# Mutating a minibinder against phasin

The target is phasin from Aurantimonadaceae.

Target sequence: MAEARNDPFAMPNSQSILGMDPSQLNETFRSMTQKSMEQSKEAYGRMKAAADEATKALESTMENVHQGSLQLSKKAIDAMRTNAELGFAHLDSMMSAKSFAEVIEMQTAYVRKQVEMATDQAKDMQALSQSVAKDMMQPGREAFQKATKGA

Starting binder sequence: SSDDDLEKLLQKILTMNQAAFQANAAKLLSAASGGDSEEVEEEMSDALSDYEDEEESLEEMREEES

This is the structural model for those sequences.
Amino acid sequence: MAEARNDPFAMPNSQSILGMDPSQLNETFRSMTQKSMEQSKEAYGRMKAAADEATKALESTMENVHQGSLQLSKKAIDAMRTNAELGFAHLDSMMSAKSFAEVIEMQTAYVRKQVEMATDQAKDMQALSQSVAKDMMQPGREAFQKATKGA
Amino acid sequence: SSDDDLEKLLQKILTMNQAAFQANAAKLLSAASGGDSEEVEEEMSDALSDYEDEEESLEEMREEES
């Protein structure tokens, strides 16, 4: 338990407990599926908790940190929190699945949603990073460009 | 193709989702820590390609099971 706290993406090795009677294999698959979902929920939960704690830490040190770096860090942490919450919602939906075809359809829809989310998050990070770099480095960049322009 | 296939499918799904989640988190943190606009664009392109590869893999498994 405590060792897993430092590695939110680690999966337990308890999946090897499938030593039951072959005639109970269907029930073993259901137990294994639920255990796998619980492990994924723990990983997403640890990530969300880490994002919440990181947000608090950034707020605590804001007075001494450049505003641009704080905005970038906060947006990245908010995106990670959103991704974890969507992961929880997806796991919840898959626990309601009743067939192999349903699992594939749900996973395909989730992957498409994640591609759209990742694209939007990257565009938001790109726009903010560009704005921050421009505001932070514009005087120094102009001075540097002026100095090197004669060469 | 019933019990073993379902277990393999679920294991693949959870592994892909965890890997994609970790990769996206790392790209977001990299962009926040010191990336410029060009680095963010590269990470966006990589993330999109990774998700498209996973979508194709899922479609292939779907066709094999049909």

All structures and outcomes here are computed, so each verdict reflects a prediction rather than a measurement.

## Round 1: L9→R + F21→N + D36→E + Y51→D

The starting binder, the first parent, has no reliable placement on phasin, so its contacts are unknown. What happens when three of its hydrophobic residues turn polar and a loop aspartate lengthens?

Result: The calculation disfavors the set. Losing nonpolar surface may matter, but no single mutation can be blamed.

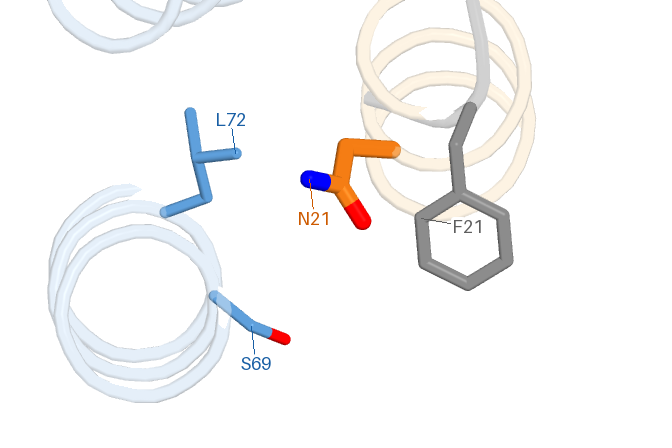
Binder F21→N near target S69 and L72, with the parent overlaid on the new pose, the old side chain gray, the new orange and target residues blue. The close-ups each come from a single predicted structure, whose polar contacts are dashed; some don't hold up in repeat predictions, and the text doesn't count them.

## Round 2: E7→F + N17→S + F21→I + A31→L

How do four mutations along the binder's first helix fare, with their original partners unknown?

Result: They are predicted to be harmful and are dropped, with no dependable pose to explain why.

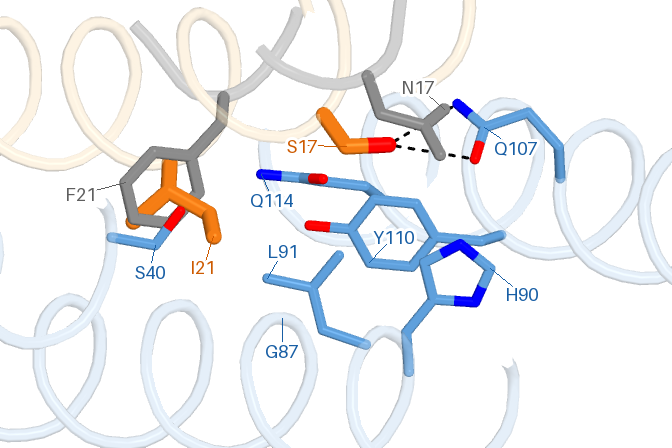
Binder F21→I + N17→S, with target L91, Q107 and Y110.

## Round 3: Y51→F

Does it matter if binder Y51, on the second helix, keeps its ring but loses its hydroxyl?

Result: The mutation is predicted to be harmless but brings no gain, so tyrosine stays.

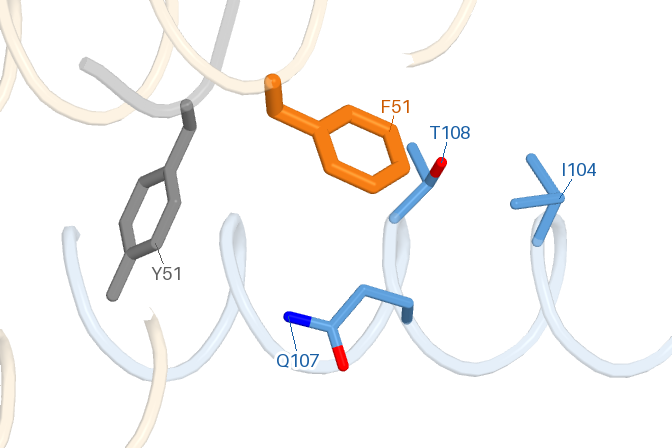
Binder Y51→F beside target I104, Q107 and T108.

## Round 4: I13→Q

What if binder I13, whose contacts are uncertain, becomes polar glutamine?

Result: This is predicted to destabilize the complex and is discarded. Position 13 may prefer a hydrophobic side chain.

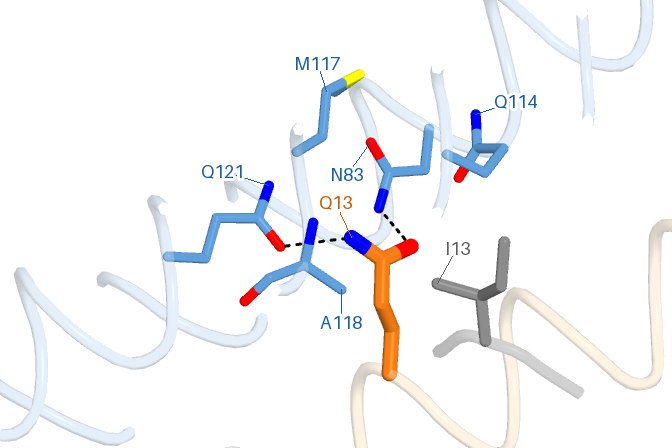
Binder I13→Q, with target N83, Q114 and M117.

## Round 5: D4→S + L9→M

What comes of removing a charge and swapping leucine for flexible methionine early in the binder's first helix?

Result: The calculation is essentially indifferent, and the parent stands.

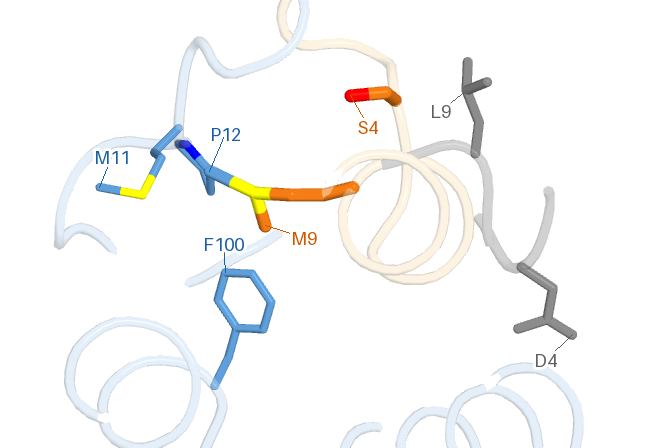
Binder L9→M + D4→S, with target M11, P12 and F100.

## Round 6: F21→L

Can leucine stand in for the aromatic ring of binder F21?

Result: Little change is predicted, suggesting that the ring is dispensable in this poorly placed parent. Without a gain, F21 remains.

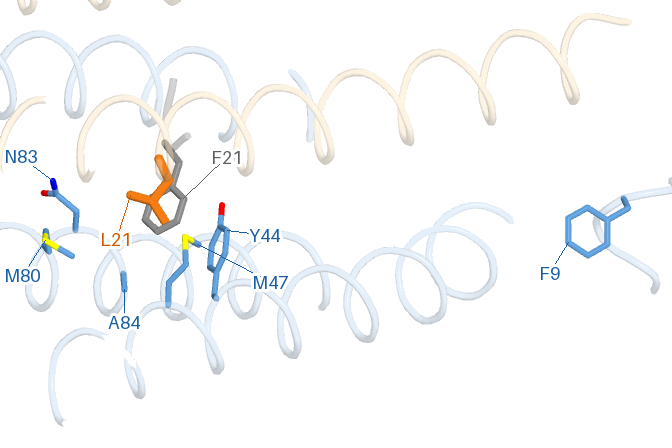
Binder F21→L among target Y44, M47 and M80.

## Round 7: E7→R + L9→R + L14→F + E55→D

How does the binder respond to two arginines, a new aromatic ring and a shorter acidic side chain?

Result: The combination is disfavored by the calculation and set aside. No trustworthy contacts point to a cause.

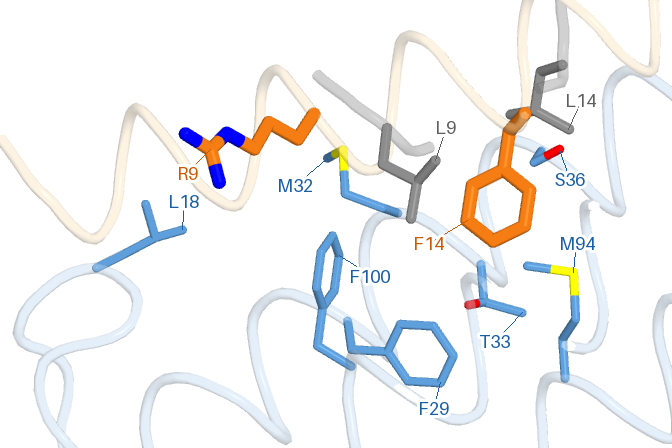
Binder L14→F + L9→R, with target F29, M94 and F100.

## Round 8: L10→M + I13→Y + F21→M + E65→R

What if three hydrophobic binder residues change shape while a charge reverses near the chain's end?

Result: A less stable complex is predicted, for unclear reasons, and the parent is kept.

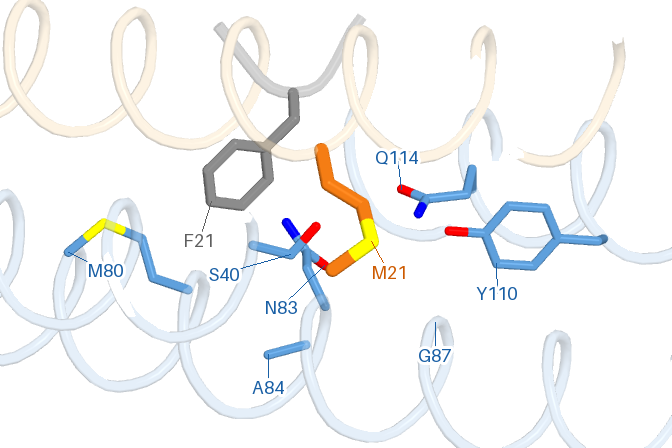
Binder F21→M near target M80, N83 and Y110.

## Round 9: D3→E

Does lengthening binder D3 by one carbon, with its charge intact, make a difference?

Result: The mutation is computed to be neutral and is not adopted.

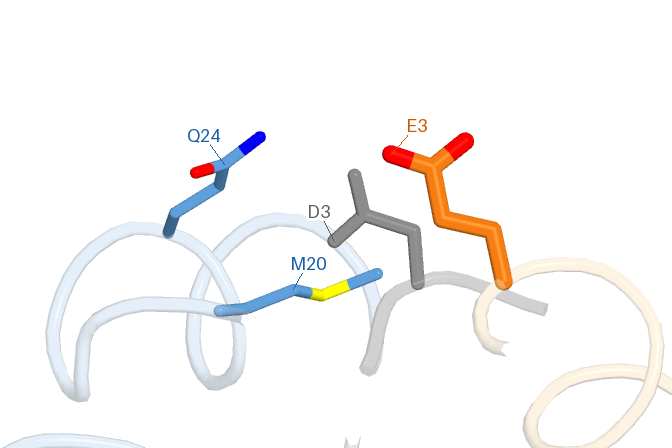
Binder D3→E beside target M20 and Q24.

## Round 10: L9→D + Q11→M + I13→V + Q18→D

What happens when the binder's first helix takes two aspartates, a methionine and a valine?

Result: The set is predicted to be harmful and is dropped. One possible reason is that aspartate and valine suit helices poorly.

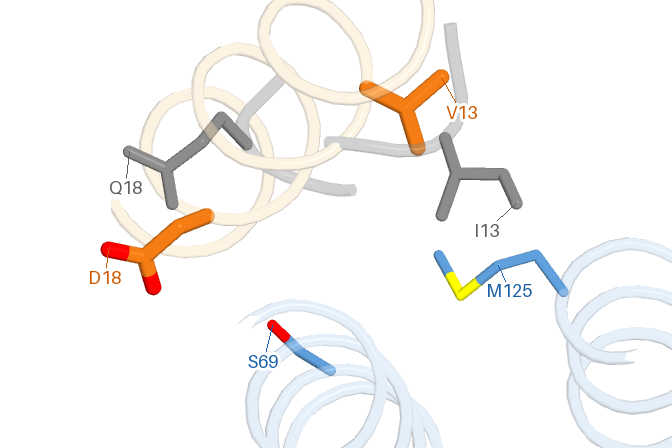
Binder I13→V + Q18→D, with target S69 and M125.

## Round 11: D3→E + Q22→K

What if the longer acid at binder position 3 comes with a positive charge at 22?

Result: The prediction hardly moves, leaving the starting sequence as the parent.

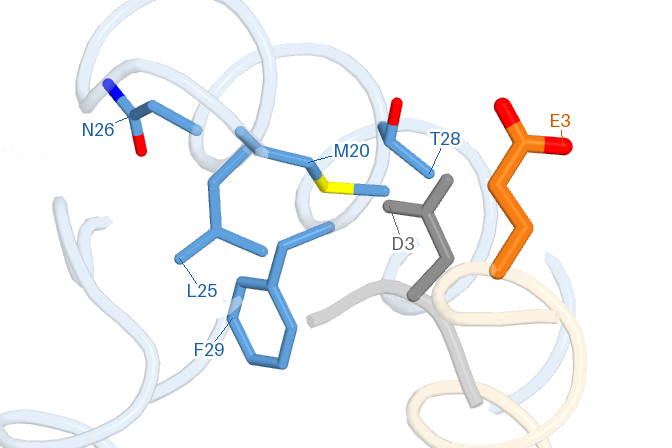
Binder D3→E near target L25, N26 and F29.

## Round 12: L10→R + Q18→K + Q22→M + L48→I

None of these binder residues has an established partner. How do two positive charges, a methionine and an isoleucine fare?

Result: The calculation favors the set, which becomes the parent and has a well-defined pose. Binder R10 hydrogen-bonds to the backbone of target M94 and A97 and rests against M95. Binder I48 meets target A118 and T119, while binder K18 and M22 find no consistent partner. Arginine plausibly suits this spot because backbone carbonyls lie exposed where a target helix ends, though its contribution is not isolated.

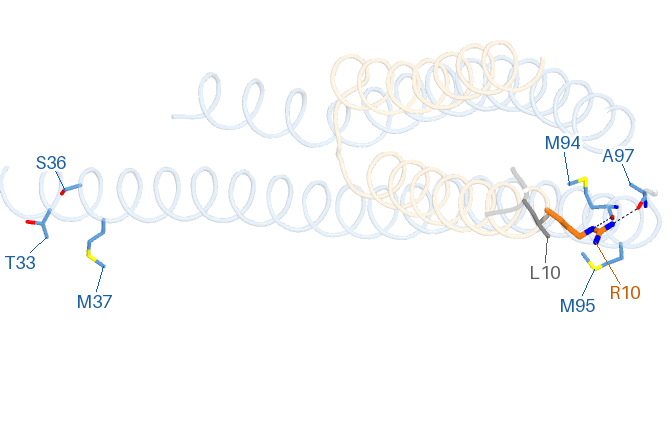
Binder L10→R, with target M94, M95 and A97.

## Round 13: M22→E

Binder M22 makes no lasting contact with phasin. What does glutamate do there?

Result: It is predicted to be helpful and is carried forward. E22 also lacks a steady partner, so direct contacts do not explain the gain; a charged residue may simply suit an exposed site. Elsewhere, binder L14 reaches target M94, binder L6 leaves target F100, and binder R62 approaches the like-charged target R112.

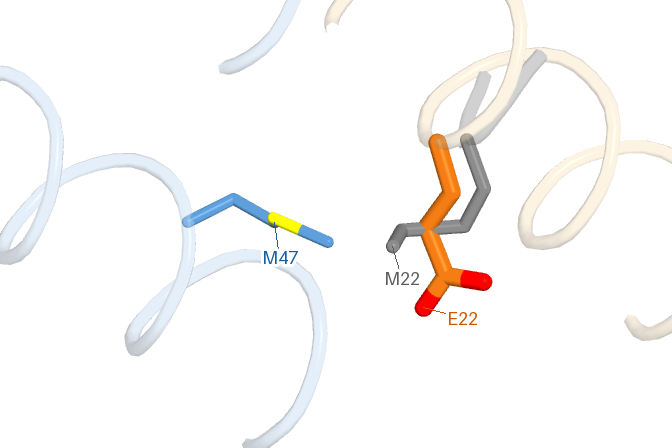
Binder M22→E, with target M47.

## Round 14: L6→F + A32→Y

Binder L6 lies against target K98, S99 and V103, and binder A32 against target L72. What if both become aromatic?

Result: The pair is predicted to destabilize the complex severely and is rejected. The binder no longer has a reliable placement. One or both rings may be too bulky for these sites.

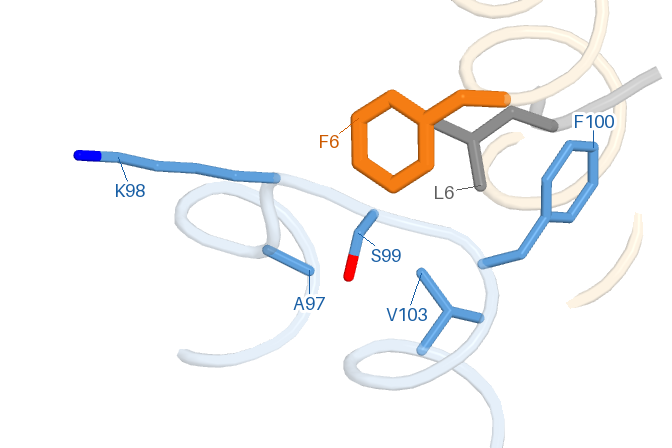
Binder L6→F beside target K98, S99 and V103.

## Round 15: N17→W + E65→V

Binder N17 hydrogen-bonds to target Q107 and touches Y110, while binder E65 contacts target F100. How do more hydrophobic replacements fare?

Result: They are disfavored by the calculation, and the parent stays. Binder W17 contacts target G87, F88, L91 and Y110, hydrogen-bonding to the last, and binder V65 meets target F100 and A101. However, the pose shifts, the bond from position 17 to target Q107 disappears, and binder L14 loses target M94. Making room for tryptophan may cost more than its new contacts return, although valine could share the blame.

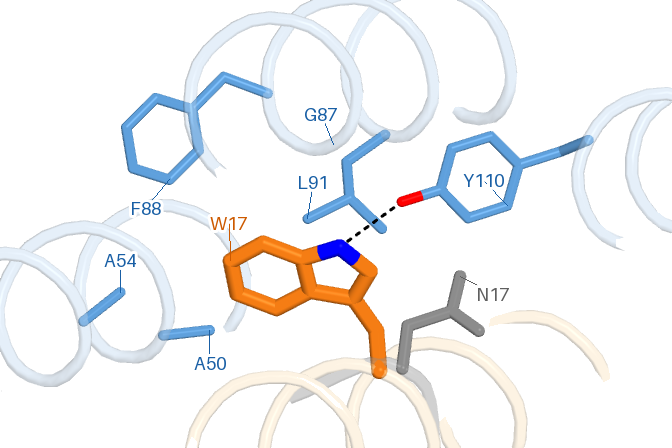
Binder N17→W among target F88, L91 and Y110.

## Round 16: I13→L

Binder I13 sits against target M94 and Q107. Does moving its side-chain branch matter?

Result: Leucine is predicted to stabilize the complex and joins the parent. Its partners are unchanged, so the gain may reflect a better fit or leucine's greater helix propensity. Together with glutamine's setback in round 4, this suggests that both hydrophobicity and shape count here.

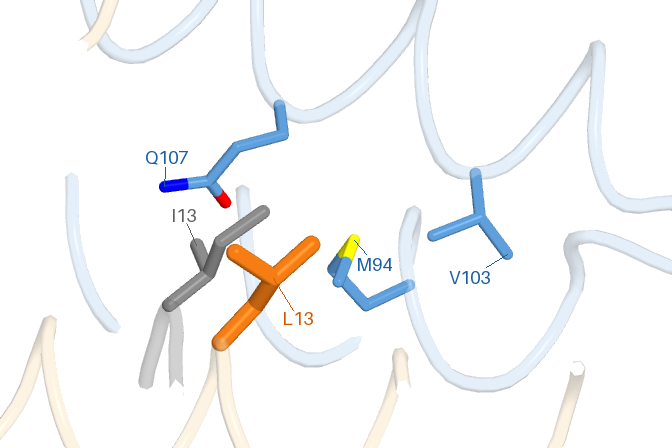
Binder I13→L, with target M94, V103 and Q107.

## Round 17: E55→L + E65→Y

Binder E55 forms a salt bridge with target R112, and binder E65 touches target F100. What follows from replacing both acids?

Result: The pair is favored by the calculation and carried forward. Binder L55 gives up the salt bridge but still touches target R112 and adds V111. Binder Y65 spans target F100 and I104. Broader nonpolar contact probably outweighs the lost charge pair, though neither mutation is tested alone.

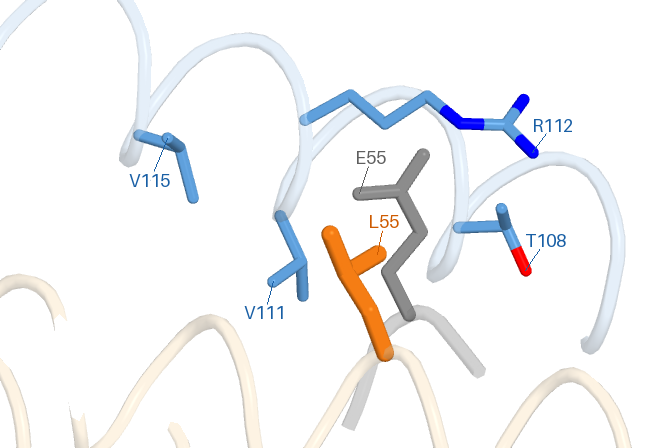
Binder E55→L near target V111, R112 and V115.

## Round 18: K18→Q + F21→N + A31→Y + D36→Y

In this parent, binder K18 lies along target Q39, S40 and A43, and binder F21 nestles among target Y44, M47, N83 and A84. Binder A31 grazes target L72 and M125, as binder D36 does target S129. What if the first two become amides and the others tyrosines?

Result: The set is predicted to be harmful and is not kept. Binder Q18 has no stable partner, and binder N21 trades the ring's packing for a hydrogen bond to target Y110. Both tyrosines reach target M125, with binder Y36 also touching target Q126 and S129. Nearby contacts rearrange: binder A32 gains a hydrogen bond to target S73, while binder S37 loses one to target S129. The lost hydrophobic packing at position 21 is a plausible but unproven cause.

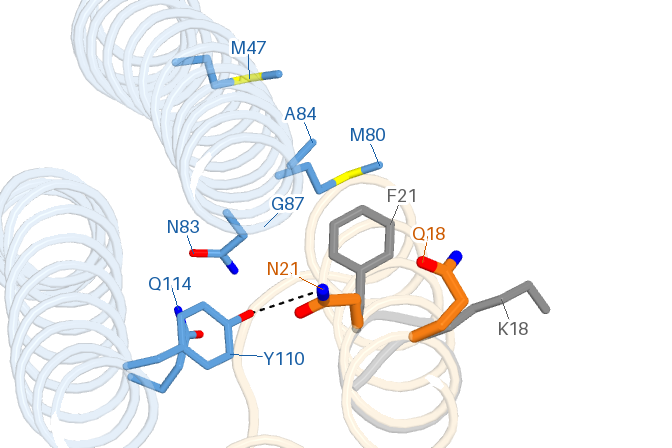
Binder F21→N + K18→Q, with target M47, N83 and Y110.

## What does phasin want from a binder?

The best design comes from round 17 and is strongly favored over the start by the calculation. It carries L10→R + I13→L + Q18→K + Q22→E + L48→I + E55→L + E65→Y.

Final sequence: SSDDDLEKLRQKLLTMNKAAFEANAAKLLSAASGGDSEEVEEEMSDAISDYEDELESLEEMREEYS

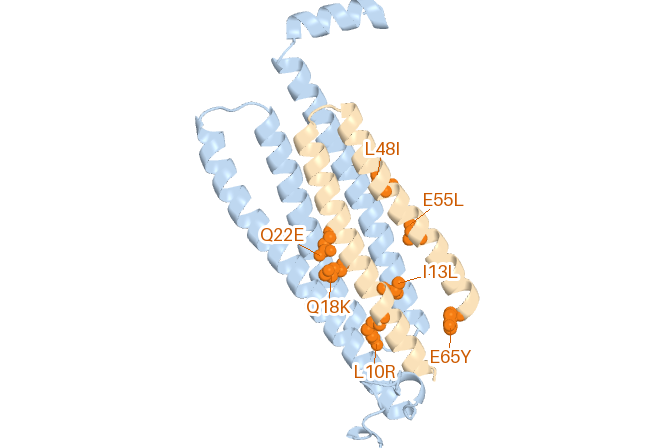
The final complex, with phasin pale blue, the binder pale orange and side chains that differ from the start as orange spheres.

The predictions favor two helices presenting a largely hydrophobic face. On the first, binder L6 and L9 cover target F100 and V103, binder L13 and L14 meet target M94, and binder F21 sits by target Y44 and M47. On the second, binder M44, I48, Y51, L55, L58 and Y65 follow the target helix from A122 back to F100. Leucine at 13 has the clearest individual support among these.

The modelled interface also uses well-placed polar groups: binder R10 bonds to the backbone of target M94 and A97, binder N17 and E54 bond to target Q107, and binder E7 pairs with target R30. Away from the contacts, glutamate is favored over methionine at binder position 22.

The predictions argue against glutamine at binder position 13. More tentatively, because the mutations come in groups, they discourage aromatic bulk at 6 and 32, tryptophan at 17 and a small polar residue at 21. They favor extending nonpolar contact while preserving the existing fit.